Side-chain substitutions in a minibinder against methionine–tRNA ligase

The binder covers a compact patch on methionine–tRNA ligase from Candidatus Roizmanbacteria, formed by an exposed loop and a nearby stretch where a strand runs into another loop. Charged side chains lie there among small and nonpolar ones. All structures described here are computed, and every gain or loss of binding is likewise an estimate rather than a measurement.

Target sequence, possibly one domain of the enzyme: MDKNTIGFKDFEKLDLRIGEVKDATPVEGSRKLMMLTVDFGTYREPATILAGILEIYNKEDVVGKKFIFVANLEPKEMAGALSNGMMLAADVENEPFLLEVPQKLANGSQVC

Starting binder, a helical protein of 64 residues: SSELELLASFIRRVLNNGDAKDEATRKELERLLKEVEAYMKNPGVDASAVIAETKDVLDDVWSR

In the binder's first helix, L6 rests against target E28 and F10 against target G29 and A79, while R13 forms a salt bridge and N17 a hydrogen bond with target E77. In its third helix, K55 touches target G29 and D56 pairs with target R31. Binder D59 hydrogen-bonds to target S30 and the R31 backbone and lies against K32, and binder W62 covers target L33, M78 and A79. Each step applies substitutions to the working design, the best binder so far, and is compared with it.

In step 1, F10->L with D59->A is predicted to be strongly detrimental to binding. No reliable bound arrangement emerges. Alanine cannot make the side-chain hydrogen bonds of D59, and leucine replaces the ring over target G29 and A79, so either change could be responsible. The starting binder remains the working design.

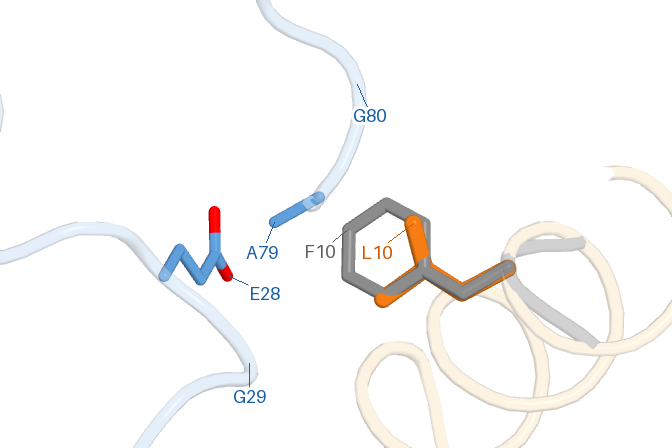
F10->L near target E28, G29, A79 and G80, laid onto the earlier pose, with the old side chain gray, the new one orange and target residues blue. Only one of the repeated predictions is pictured each time, with dashes for its possible hydrogen bonds; a bond that most other predictions lack is treated as absent in the text.

In step 2, L7->Q, F10->M, D56->E and R64->E are expected to lower affinity sharply. Binder L7 and R64 only graze the target, so the likelier causes are the changes to F10 and to D56, the partner of target R31. The variant has no dependable pose to check this against and is discarded.

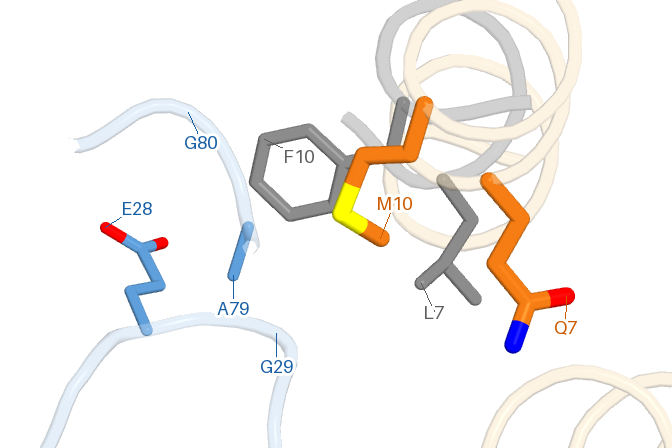
F10->M and L7->Q beside target E28, G29, A79 and G80.

Step 3, L6->I with N17->G, makes the modelled binder stick less tightly, and its placement becomes uncertain. Isoleucine preserves the nonpolar character next to target E28. Glycine removes the side chain that hydrogen-bonds to target E77 and tends to loosen helices, making it the more plausible liability. Neither is kept.

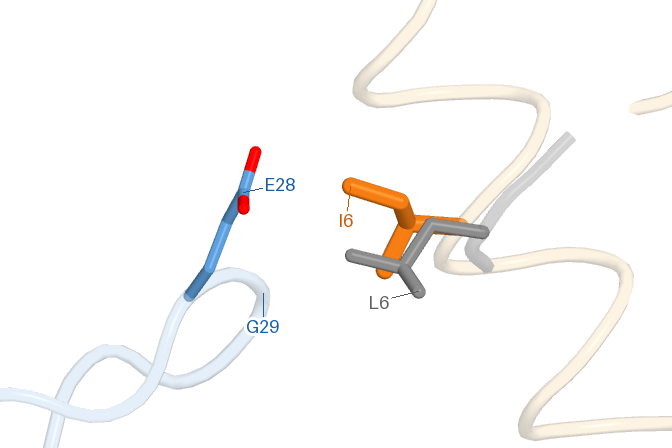
L6->I beside target E28 and G29.

Incorporating L6->A and F10->D in step 4 is predicted to reduce affinity greatly, with no well-defined complex. Alanine offers target E28 less surface, and aspartate would bring a negative charge near that same glutamate. Both may contribute, and the working design stands.

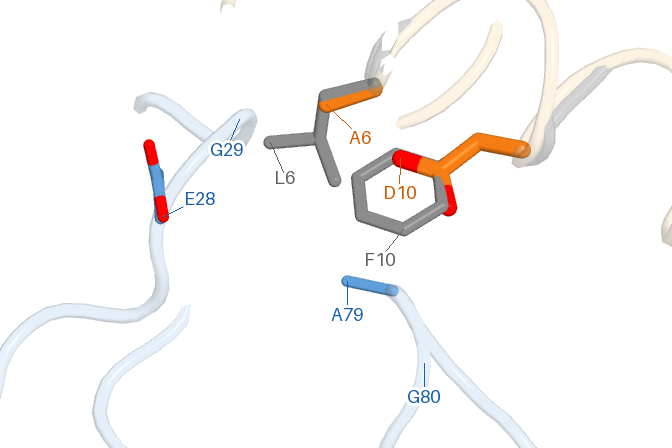
F10->D and L6->A, laid onto the earlier pose near target E28, G29, A79 and G80.

The computed verdict on step 5, A52->E with D56->W, is reduced binding. Binder E52 brushes target R31 as lightly as alanine does, while W56 lies against that arginine in place of the salt bridge. Nonpolar contact appears to be a poor exchange for the charge pair, and the variant is dropped.

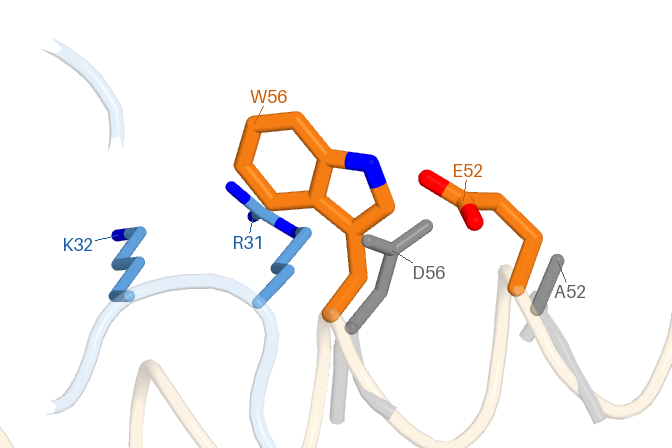
D56->W and A52->E near target R31 and K32.

For binding the target, F10->M with R64->K in step 6 is modelled as highly detrimental, and no trustworthy pose results. Lysine retains the charge of a terminal residue that scarcely reaches target K76. Suspicion therefore falls on methionine, also present in step 2, as a flexible stand-in over target G29 and A79. The pair is rejected.

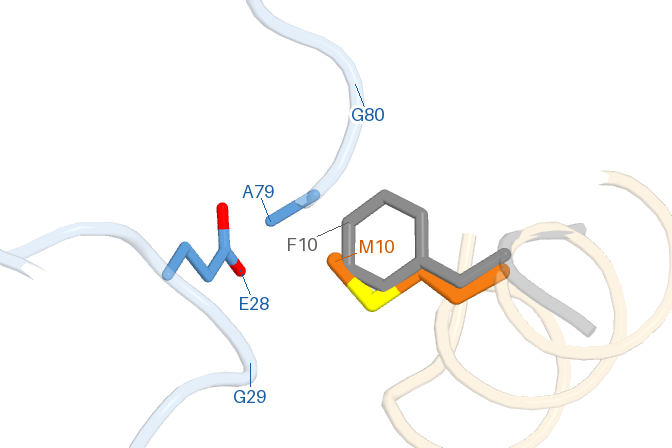
F10->M beside target E28, G29, A79 and G80.

In step 7, K55->M and V61->I are expected to weaken affinity substantially, and the binder finds no clear position. Beforehand, K55 touches target G29 and V61 makes no lasting target contact. These contacts do not explain so large an effect, and the working design is unchanged.

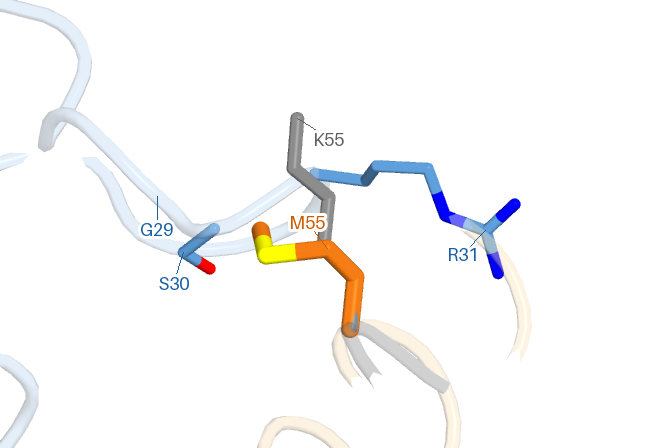
K55->M, laid onto the earlier pose near target G29, S30 and R31.

Step 8, D59->K with W62->L, leaves the binder sticking far less tightly in the prediction, without a credible pose. Lysine would put a positive charge beside target R31 and K32, and leucine offers much less surface to target L33, M78 and A79. The two effects cannot be separated, and both substitutions are set aside.

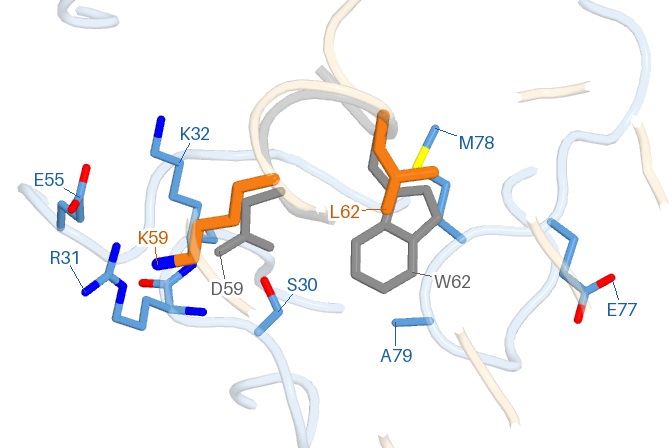
W62->L and D59->K, laid onto the earlier pose near target S30, R31, K32, E77, M78 and A79.

Introducing F10->R and R13->G in step 9 is expected to cut affinity severely. The pair removes the salt bridge to target E77 and puts a long, charged side chain where the ring meets target G29 and A79. No convincing complex forms, and neither is retained.

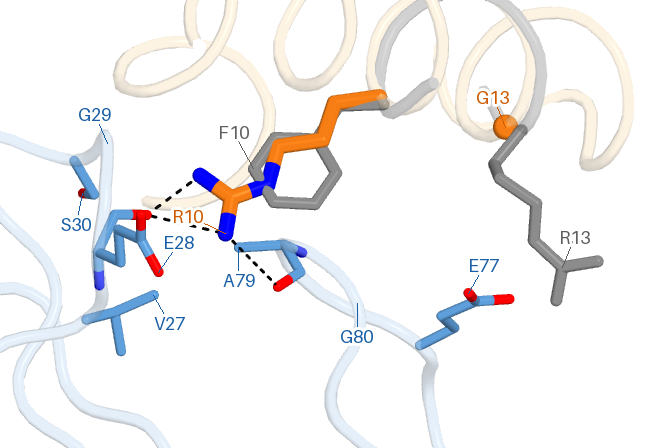
F10->R and R13->G near target E28, G29, E77, A79 and G80.

For step 10, F10->H, N17->K, D59->Y and R64->L, the predicted verdict is much weaker binding. Binder residues that contact target G29, A79 and E77 change at once, and tyrosine displaces the carboxylate facing target S30 and R31. With the pose unresolved, no single cause can be assigned. The starting binder still stands.

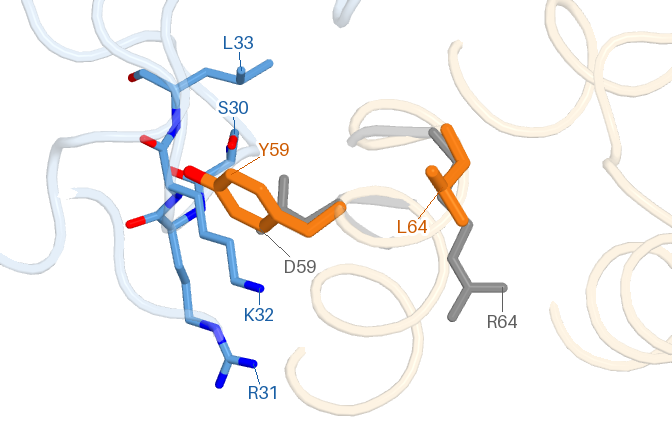
D59->Y and R64->L, laid onto the earlier pose near target S30, R31, K32 and L33.

In step 11, F10->Y with R64->I is predicted to be beneficial to binding. Y10 keeps the contacts with target G29 and A79 and adds a hydrogen bond to the backbone of target E28. I64 settles against target K32 and L33, where arginine only grazes K76. Binder D59 trades its contacts with target S30 and the R31 backbone for a salt bridge to R31, and binder W62 gains a backbone hydrogen bond with target K76. Either substitution may account for the gain, and both enter the working design.

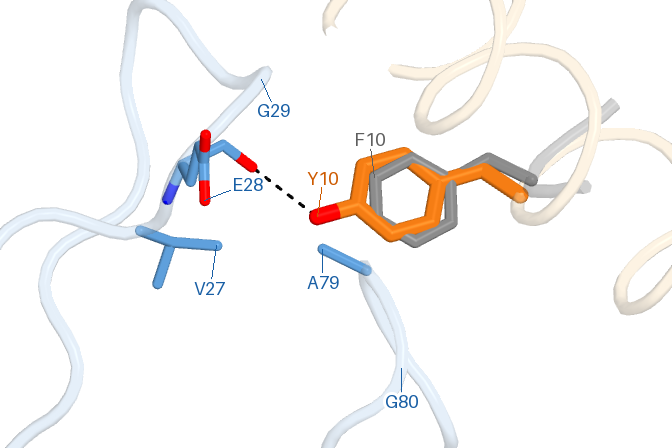
F10->Y beside target V27, E28, G29, A79 and G80.

In step 12, K55->M and I64->R are expected to lower affinity. The binder adopts a different pose, with M55 against target M78 and A79. R64 gives up isoleucine's packing, forms a salt bridge with target D91 and hydrogen-bonds to the backbone of target N94, but also approaches the like-charged target K32. The new contacts apparently fail to compensate, so K55 and I64 stay.

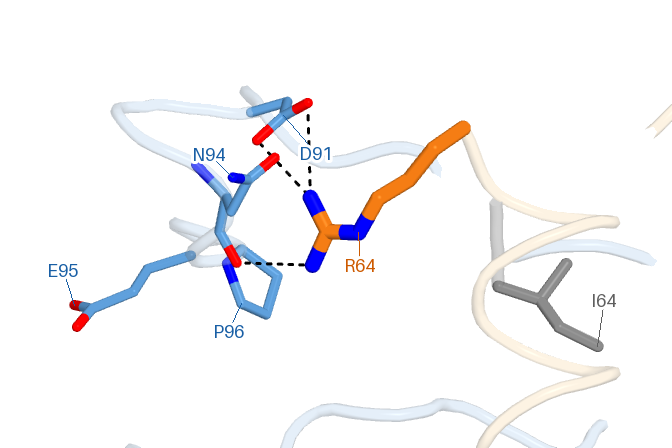
I64->R near target D91, N94, E95 and P96, with the old binder laid onto the new pose.

Step 13, L7->T with D56->E, is predicted to make the binder hold less tightly. T7 loses a faint contact with target G29, and E56 touches target R31 without forming a salt bridge, suggesting that reach matters as well as charge. Binder Y10 and I64 gain hydrogen bonds involving the backbone at target A79 and K32, respectively, while binder W62 loses its bond to target K76. The variant is not kept.

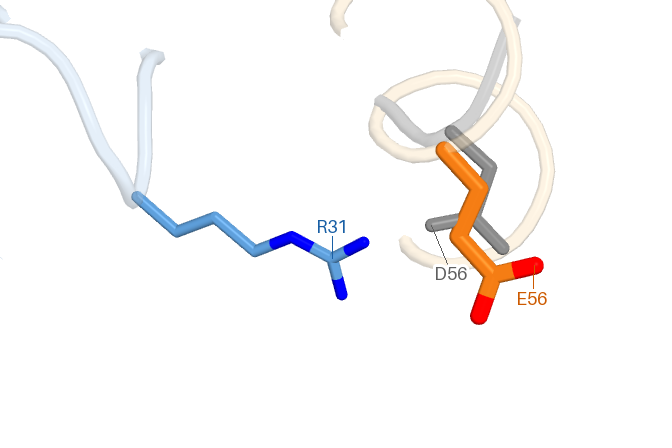
D56->E beside target R31.

Incorporating D56->W and W62->F in step 14 is computed to reduce affinity greatly. W56 again replaces the salt bridge to target R31 with packing. F62 still meets target M78 and A79 but loses L33 and the hydrogen bond with K76, although binder Y10 gains one to the target A79 backbone. The drop exceeds that of step 5, which suggests that the smaller ring adds to the cost. Both are discarded.

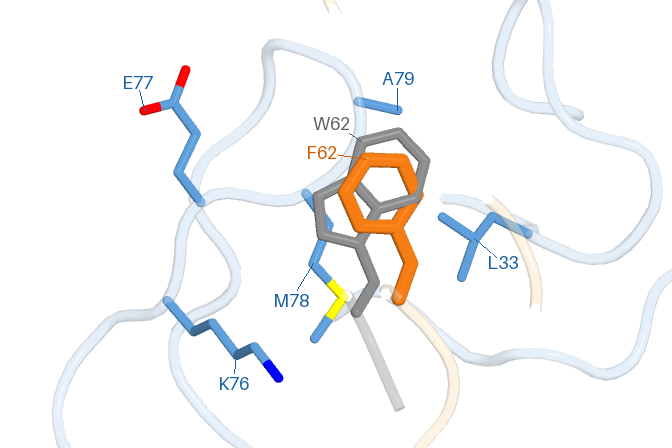
W62->F near target L33, K76, E77, M78 and A79.

The modelled verdict on step 15, Y10->W, R13->M, A52->L and D56->S, is greatly reduced binding, with no reliable pose. The charges that pair with target E77 and R31 both disappear, and a bulkier ring replaces the tyrosine bonded to the target E28 backbone. Any of these could matter, and the design from step 11 stands.

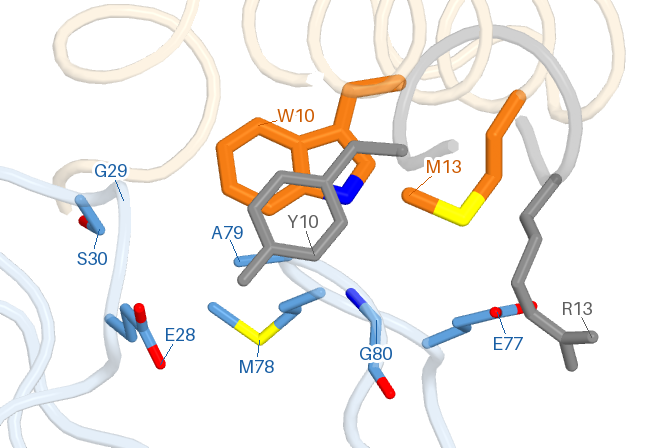
Y10->W and R13->M near target E28, G29, E77, M78 and A79.

In step 16, L6->I with A52->D is estimated to benefit binding. I6 rests on target E28 as leucine does, and D52 only brushes target R31, so the contacts do not explain the gain. Added negative charge near that arginine may help. Both are carried forward, which also points to N17->G as the likelier problem in step 3.

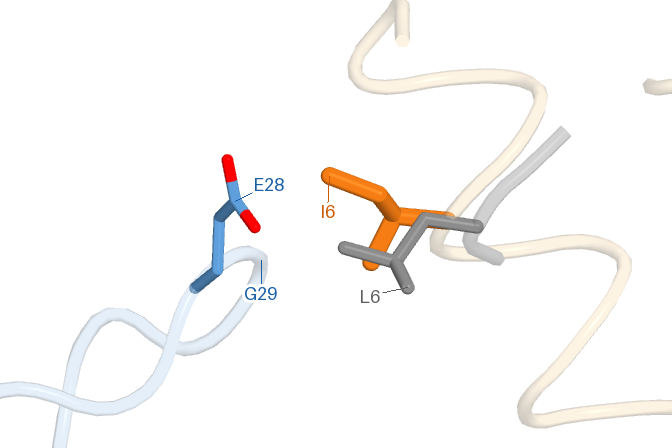
L6->I next to target E28 and G29.

In step 17, the binder substitutions E28->R and K55->Y are expected to lower affinity. Binder position 28, in the second helix, has no lasting target contact before or after. Y55 extends lysine's contact with target G29 across S30 and R31, and binder Y10 gains a hydrogen bond to the target A79 backbone. Target R31 now pairs with binder D52 instead of D56 and D59. The cause of the net loss is unclear, and neither substitution is adopted here.

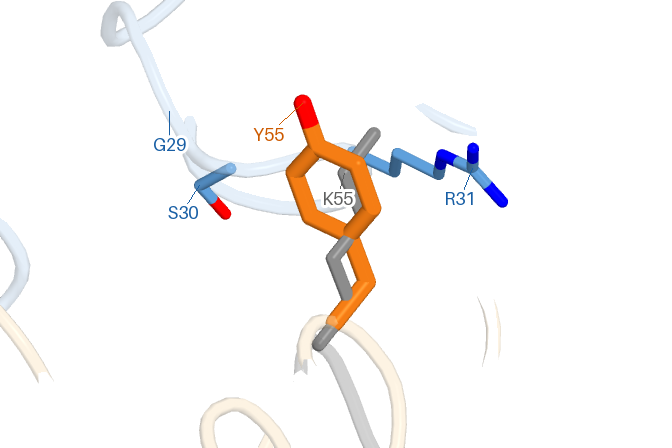
K55->Y beside target G29, S30 and R31.

Step 18, Y10->N, K41->A, K55->Y and I64->Q, makes the binder stick more tightly in the prediction. N10 retains only the contact with target A79, Q64 lets go of target K32 and L33, and position 41 stays clear of the target. Y55 again spans target G29, S30 and R31, with R31 switching from binder D56 and D59 to D52, while D59 regains its hydrogen bond and packing with target S30. Because the tyrosine and the switch also occur in step 17, their value seems to depend on the accompanying changes. All four substitutions are kept.

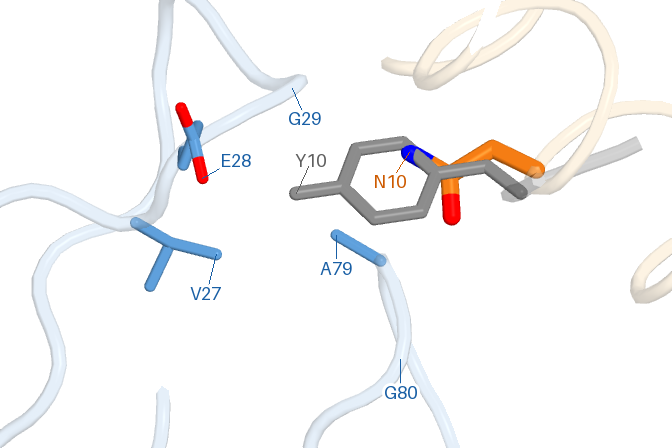
Y10->N near target V27, E28, G29, A79 and G80.

The design from step 18 is the best overall. It carries L6->I, F10->N, K41->A, A52->D, K55->Y and R64->Q, has a confidently modelled interface, and is predicted to bind far better than the starting binder.

Final binder: SSELEILASNIRRVLNNGDAKDEATRKELERLLKEVEAYMANPGVDASAVIDETYDVLDDVWSQ

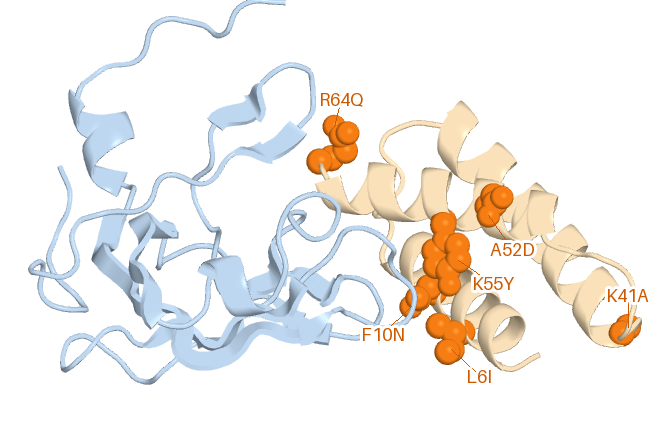
The final complex, with the target pale blue, the binder pale orange and side chains that differ from the start as orange spheres.

The predictions favor a binder that complements the target's charges and covers its small nonpolar patch. On the first helix, this means R13 and N17 to engage target E77, and an aliphatic side chain such as I6 against target E28. On the third, it means short acidic side chains near the basic target loop, with D52 pairing with R31 and D59 hydrogen-bonding to S30 and the R31 backbone. Binder W62 supplies a broad ring over target L33, M78 and A79, and in the best design Y55 lies along target G29 to R31.

Binder position 10 is selective but need not be aromatic: the uncharged, polar tyrosine and asparagine each appear in improved designs, whereas leucine, methionine, aspartate, arginine, histidine and tryptophan appear only in poorer ones. The predictions also argue against glycine at binder positions 13 and 17, methionine at 55, smaller side chains at 62, and replacing D56 or D59, although D56 no longer pairs with target R31 in the best design. Every substitution is tested alongside others, so these preferences are inferences from combinations.